Biochemist: What surface of the target does the binder cover?

Structural biologist: A mostly helical patch and its neighboring loops, mixing nonpolar and charged side chains, on a response regulator from Roseobacteraceae. All structures and binding outcomes here come from computation, not experiment.

Biochemist: The target's sequence is: MQITSSYDLNRVFRVLVVDDNAEFRTVLTKQLEKMGGCVESAGEASSFLSKFTTSIFDYDFCIIDLQLPDLYGDKIISWLRESEDYKVCSMPILIITGFPTELAADIRLDGLTTALLSKPYEYSDLKEKVSRLLKGHKRIH

The starting minibinder, our first baseline, is: MSLTEEQREAMGAIGLELWRPLLRDAREAEAAGSPDDLEEAREIYGVMRALRADVNERVRRARQ

Computed backbone of the complex, before any changes:
Amino acid sequence: MQITSSYDLNRVFRVLVVDDNAEFRTVLTKQLEKMGGCVESAGEASSFLSKFTTSIFDYDFCIIDLQLPDLYGDKIISWLRESEDYKVCSMPILIITGFPTELAADIRLDGLTTALLSKPYEYSDLKEKVSRLLKGHKRIH
Amino acid sequence: MSLTEEQREAMGAIGLELWRPLLRDAREAEAAGSPDDLEEAREIYGVMRALRADVNERVRRARQ
């Protein structure tokens, strides 16, 4: 039985997105909401970090663009991964970028805690990446 | 770059956990001293100032 998308009962995950392109954030938000996501977004690294640290236990994964106006996005990934808090250091991350070759070499893409999707992408590819991240991130906190 | 006790309380445990590596990386880039390293340091310090400004705003709102 399909539950209608108009109820919060269809929200299966919460995601924090950072990308400096407002039009892309709008498109991505609609795509994620179609999957049952509750989406918050930021236009730059500082806003992302402020939201993340204020509401850390609310997000199931993050979407991070590499090119941000105030910082390269892979630096954010590095800072999260070195945290002593398991929820923070194990936060699943989907990198969505038009410049996949600019990813720092020390960022490992395992498809379960860190995955990459090149722009432009198909909705089905986004859905597959999101599904894999959500399956890999089941923790009792 | 430092935080007052009030700012530390408002930032919380996770925020402080993040603040430490930001400060470390900014200082290391600053000490490394190449033009690219100094630009990185400026970027990190800029992010830290924005985080601190957000914390200051939360403290200000809580007093009202």

What happens with G15V, I44T and R58L together?

Structural biologist: The binder's Gly15 grazes target Thr53, Ile44 rests on target Trp79, and Arg58 hydrogen-bonds to target Thr54. Predicted binding is far weaker. The variant has no reliable placement on the target, so no single change can be blamed.

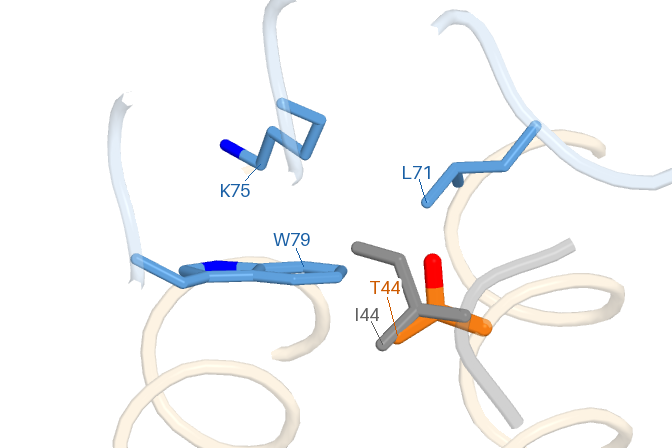
I44T laid onto the baseline pose near target Leu71, Lys75 and Trp79, with the old side chain gray, the new one orange and target residues blue. In every panel, a dashed line is a polar contact in that particular model; the text goes by what most predictions agree on, which may be fewer bonds.

Biochemist: What about E17R, L18K and I44V?

Structural biologist: Binder Glu17 hydrogen-bonds to the backbone of target Glu84, despite their like charges, while Leu18 and Ile44 lie against target Leu49 and Trp79, respectively. Predicted affinity falls sharply, again without a trustworthy pose. Burying lysine's charge could be costly, but that change isn't isolated.

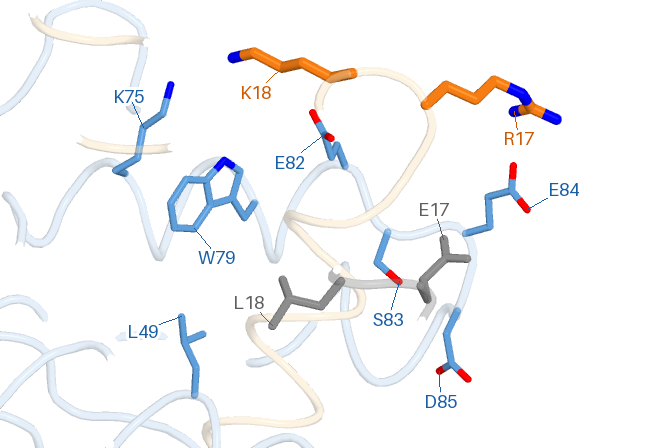
E17R and L18K laid onto the baseline pose, with target Leu49, Trp79 and Glu84.

Biochemist: And E17D alone?

Structural biologist: This shortens the binder side chain lying against target Glu84, and the variant is predicted to bind better. Asp17 keeps the backbone hydrogen bond and adds packing and a hydrogen bond with target Ser83, so the shorter acid probably fits this loop more neatly. Binder Pro21 also gains contact with target Trp79. This becomes the baseline.

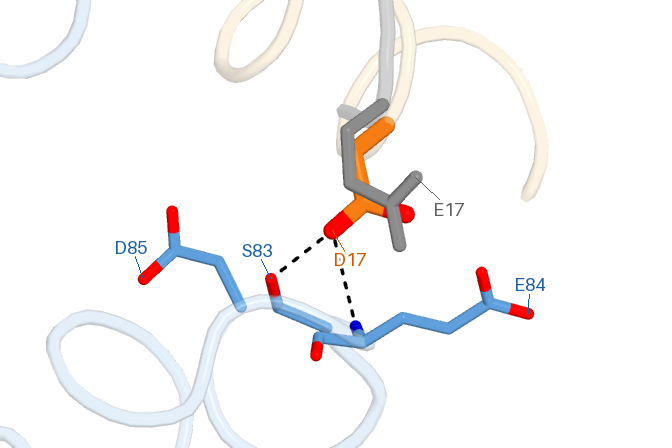
E17D beside target Ser83, Glu84 and Asp85.

Biochemist: What does P21W do?

Structural biologist: Pro21, in the binder's second helix, sits against target Trp79. The change is predicted to stabilize the complex greatly. Trp21 spreads across target Lys75, Ser78, Trp79 and Glu82, hydrogen-bonding to Glu82. Its broad ring likely covers surface that proline cannot reach, and removing proline may also help the helix. Binder Asp17 trades its Glu84 backbone bond for one to target Trp79, which binder Ile14 now contacts too. Trp21 joins the baseline.

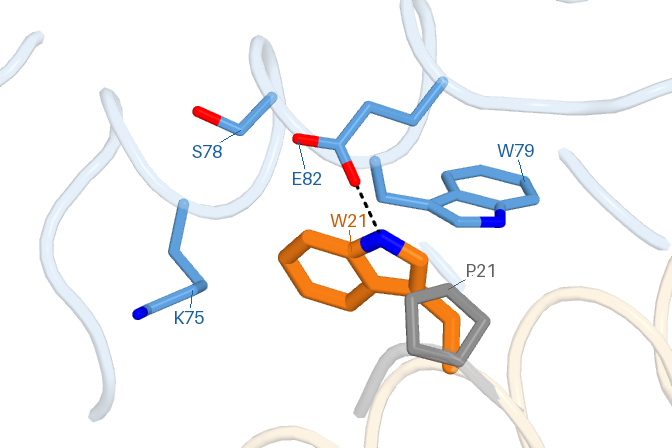
P21W with target Lys75, Ser78, Trp79 and Glu82.

Biochemist: How does R58H fare?

Structural biologist: Binder Arg58 hydrogen-bonds to target Thr54. Predicted binding is about the same with histidine, although His58 makes no lasting contact, suggesting that the bond contributes little. The baseline keeps arginine.

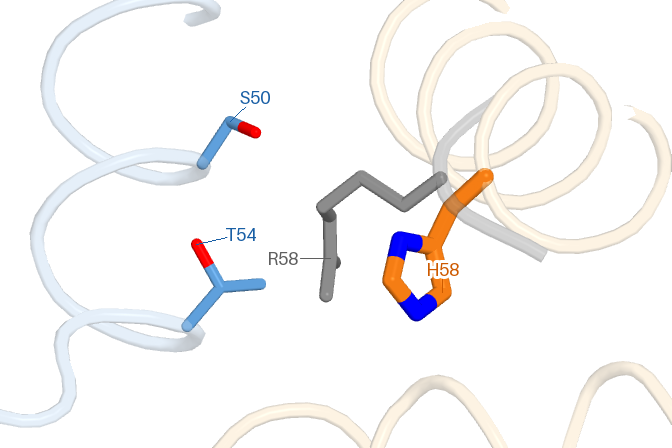
R58H near target Ser50 and Thr54.

Biochemist: And I44M?

Structural biologist: By now binder Ile44 only brushes target Leu71. Predicted affinity holds steady. Met44 lightly touches target Leu71 and Lys75, probably too glancingly to matter, and isn't adopted.

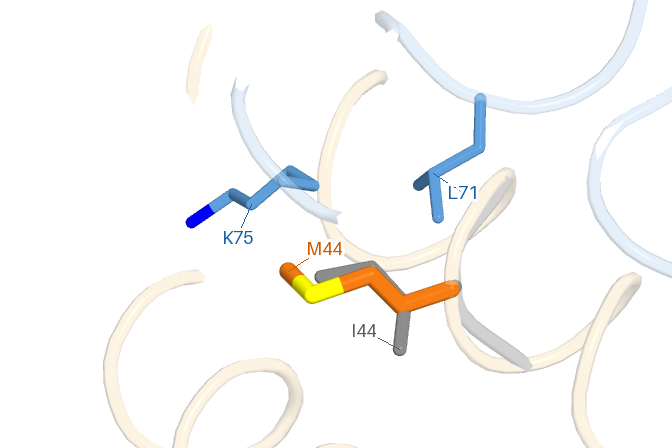
I44M near target Leu71 and Lys75.

Biochemist: What comes of L18A?

Structural biologist: Binder Leu18 nestles against target Leu49, Thr53 and Trp79. The variant is predicted to bind about as well as the baseline. Ala18 retains only Trp79, so the leucine's extra reach seems dispensable, though Leu18 stays.

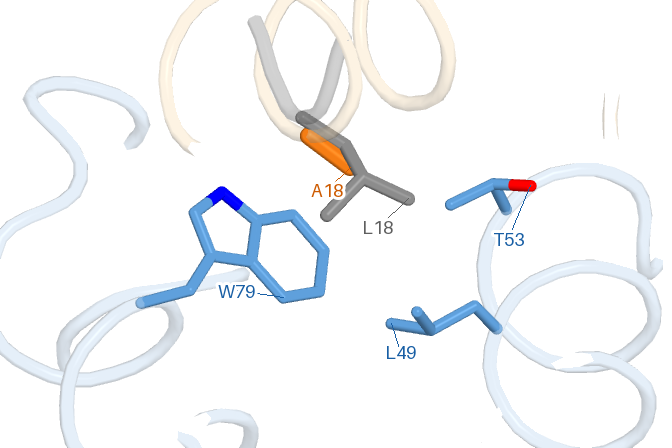
L18A with target Leu49, Thr53 and Trp79.

Biochemist: Suppose L18F, E43Y and L51Y come together.

Structural biologist: Binder Leu18 has those same partners, Glu43 skims target Asp70, and Leu51 lies on target Leu49 and Ser50. Predicted binding is much weaker. Phe18 loses Thr53, Tyr43 still only skims Asp70, and Tyr51 gives up Leu49 while hydrogen-bonding to Thr53. The rings at 18 and 51 may be too bulky, but their effects can't be separated.

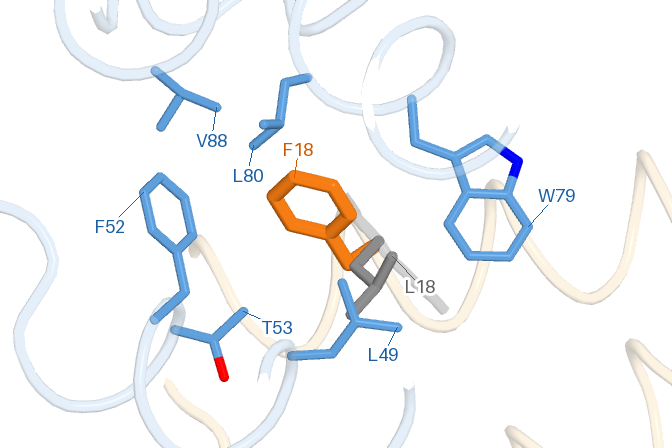
L18F among target Leu49, Phe52, Thr53 and Trp79.

Biochemist: What about A10V, E28R and V59I?

Structural biologist: None of the binder's Ala10, Glu28 or Val59 contacts the target consistently. Predicted affinity rises, and all three changes enter the baseline. Val10 and Ile59 remain out of contact, and Arg28 sits near the similarly charged target Lys75, so the contacts don't explain the gain.

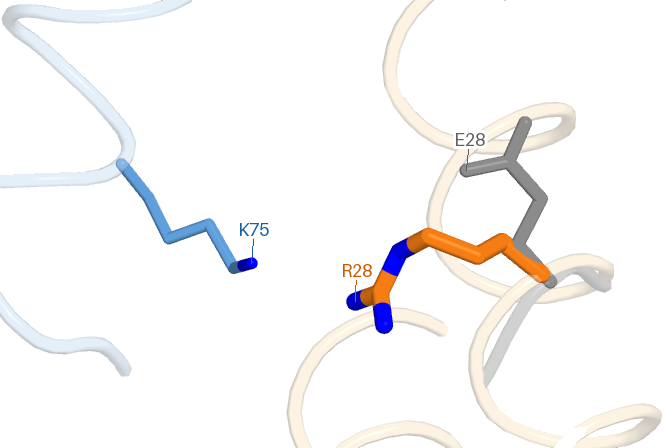
E28R near target Lys75.

Biochemist: And G15Y?

Structural biologist: Binder Gly15 makes only slight contact with target Thr53. The change is predicted to destabilize the complex severely. Tyr15 itself gains nothing, while binder Leu18 loses Thr53 and binder Val10, Met11 and Val55 pick up new contacts. The ring may force the helices to sit differently. A need for smallness here would also fit the earlier variant containing G15V.

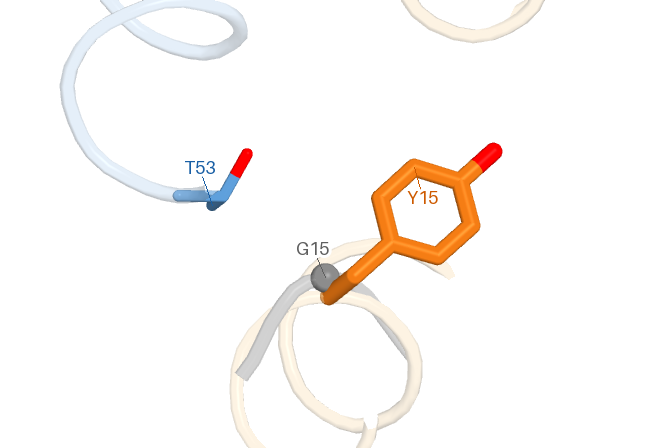
G15Y beside target Thr53.

Biochemist: What does L18I do?

Structural biologist: It replaces the binder leucine that meets target Leu49, Thr53 and Trp79, and the variant is predicted to bind worse. Ile18 loses Thr53, although binder Arg24 gains a salt bridge to target Glu82. Alanine loses Thr53 without penalty, so the likelier trouble is isoleucine's branching close to the helical backbone.

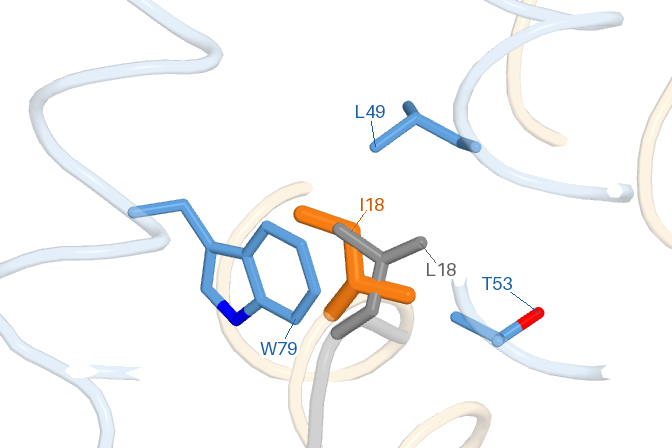
L18I with target Leu49, Thr53 and Trp79.

Biochemist: How about reversing a charge with D25R?

Structural biologist: Binder Asp25 forms a salt bridge with target Lys75. Predicted binding is essentially unchanged. Arg25 lies along Lys75 despite the like charge, and binder Arg28 is no longer close to that lysine, which may offset the lost bridge. Asp25 stays.

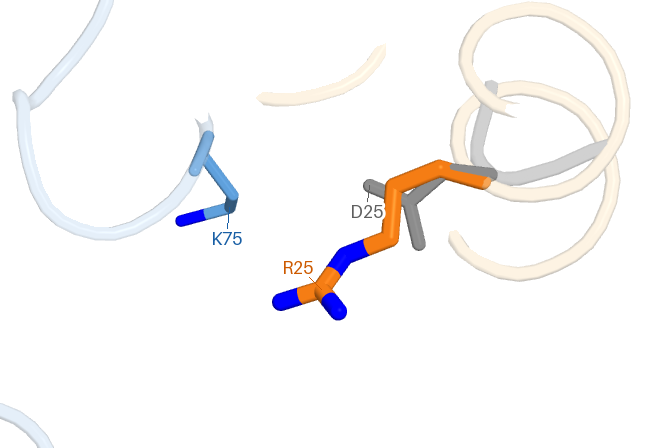
D25R beside target Lys75.

Biochemist: And E43R?

Structural biologist: Binder Glu43 just reaches target Asp70. Predicted affinity neither rises nor falls appreciably. Arg43 hydrogen-bonds to the backbone of target Pro69, but such a bond may merely replace one to water. The baseline stands.

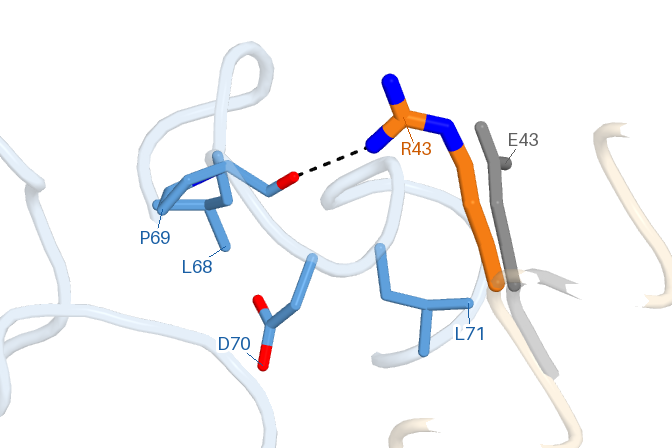
E43R by the target stretch from Leu68 to Leu71.

Biochemist: What happens with I44Y?

Structural biologist: Binder Ile44 lightly touches target Leu71 and Lys75. The variant is predicted to bind much as before. Tyr44 packs more fully on both, and binder Arg24 pairs with target Glu82, but binder Asp25 loses its bridge to Lys75. These effects may cancel, and Ile44 remains.

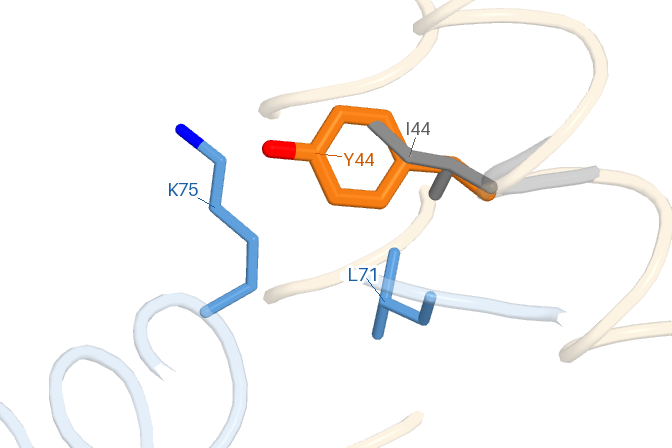
I44Y with target Leu71 and Lys75.

Biochemist: What about I14V, E40R and L51M?

Structural biologist: Binder Ile14 fits among target Thr53, Trp79, Asp85 and Val88, Glu40 forms a salt bridge with target Lys75, and Leu51 covers target Leu49 and Ser50. Predicted binding is weaker. Val14 loses Asp85, Arg40 loses steady contact, and Met51 only grazes the surface. Any of these losses could be responsible.

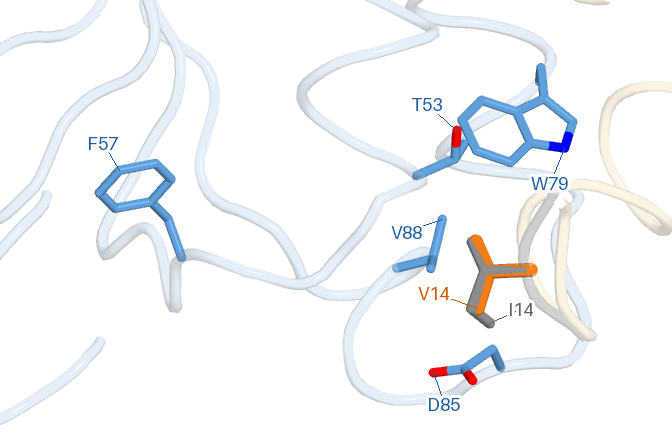
I14V among target Thr53, Trp79, Asp85 and Val88.

Biochemist: And V47N?

Structural biologist: Val47, on the binder's third helix, sits against target Ser46, Asp70 and Leu71. Predicted affinity falls. Asn47 keeps Ser46 and hydrogen-bonds to Asp70 but loses Leu71. The polar bond apparently doesn't repay the lost nonpolar packing.

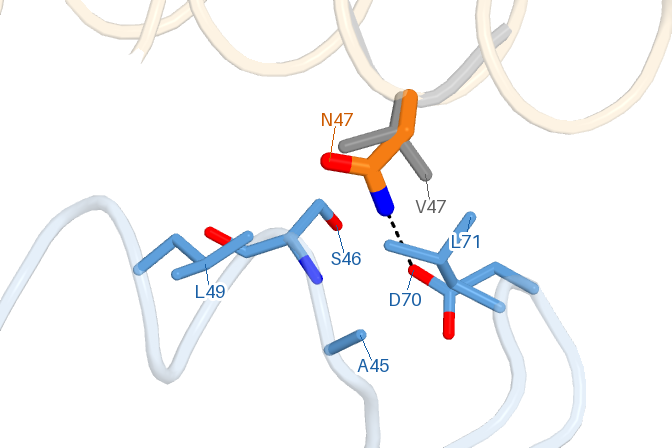
V47N near target Ser46, Asp70 and Leu71.

Biochemist: How does L51E fare?

Structural biologist: Binder Leu51 rests on target Leu49 and Ser50, and with glutamate the variant is predicted to bind far worse. Glu51 keeps both contacts and even hydrogen-bonds to target Thr53. The likely cost is stripping water from a charged group beside nonpolar Leu49.

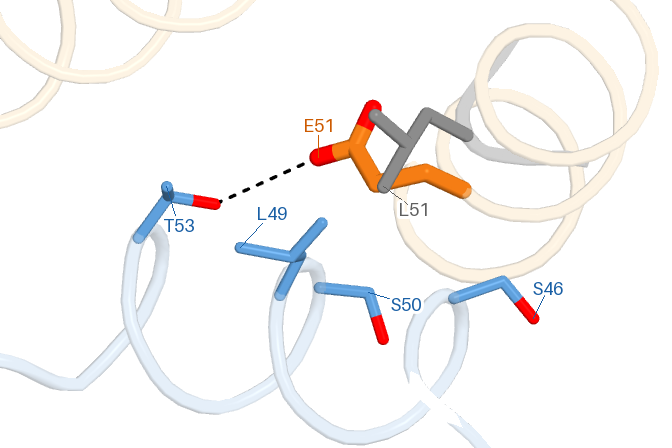
L51E with target Leu49, Ser50 and Thr53.

Biochemist: What does D54Y do?

Structural biologist: Binder Asp54 hardly touches target Ser50. Predicted binding stays level. Tyr54 lies across target Ser46, Ser47 and Ser50, while binder Arg58 loses its bond to target Thr54. Covering small polar residues probably earns little, and the baseline keeps Asp54.

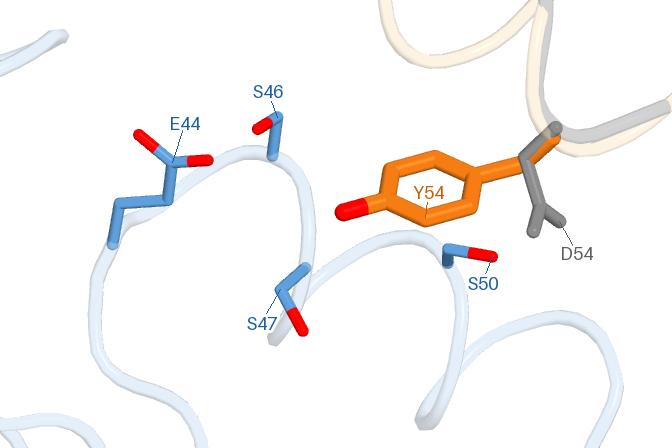
D54Y near target Ser46, Ser47 and Ser50.

Biochemist: And I44T on its own?

Structural biologist: Binder Ile44 brushes target Leu71 and Lys75. The change is predicted to leave the complex about as stable. Thr44 makes the same faint contacts and isn't kept. This hints that G15V or R58L hurt the earlier combination, although Ile44 rested on target Trp79 then and may have mattered more.

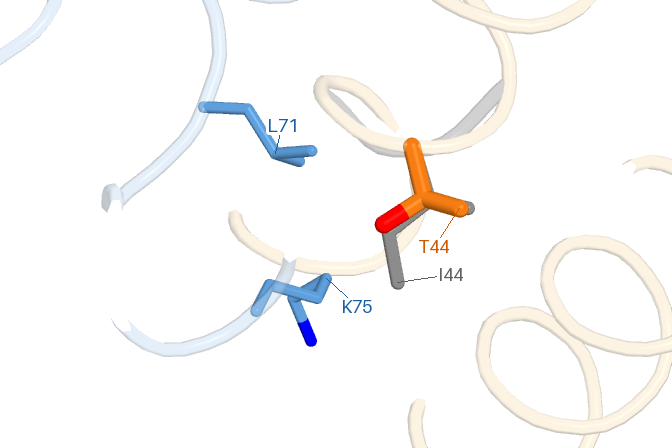
I44T near target Leu71 and Lys75.

Biochemist: Which design comes out best overall?

Structural biologist: The one carrying A10V, E17D, P21W, E28R and V59I. Its predicted binding is far stronger than the starting design's, and its interface is modelled with confidence.

Its sequence is: MSLTEEQREVMGAIGLDLWRWLLRDARRAEAAGSPDDLEEAREIYGVMRALRADVNERIRRARQ

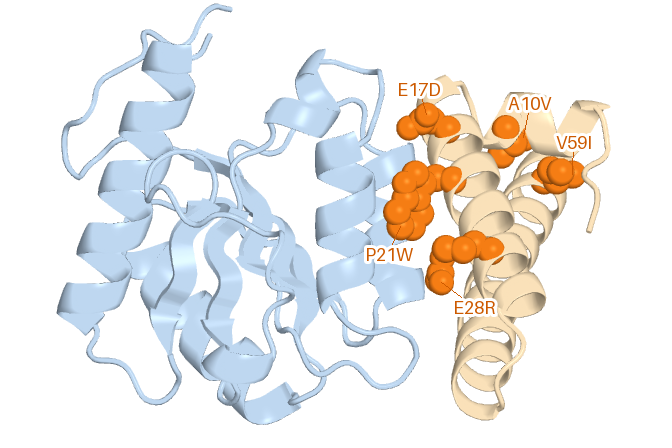
The whole final complex, with the target pale blue, the binder pale orange and side chains that differ from the start as orange spheres.

Biochemist: So what does this target want from a binder?

Structural biologist: The predictions favor a close fit around target Trp79. That means tryptophan at binder position 21, also reaching target Glu82, and a short acid at 17, hydrogen-bonding to target Trp79 and Ser83. Binder Ile14 and Leu18 complete that cluster, though alanine serves at 18. They also favor nonpolar Val47 and Leu51 on the binder, against target Leu71 and Leu49. Binder Val10, Arg28 and Ile59 help as a group, for unclear reasons.

Binder positions 25, 43, 44, 54 and 58 tolerate the single changes tried, and extra contacts there bring no clear predicted gain. The predictions argue against bulk at 15, isoleucine at 18, and trading nonpolar side chains at 47 or 51 for polar or charged ones, even when those add a hydrogen bond.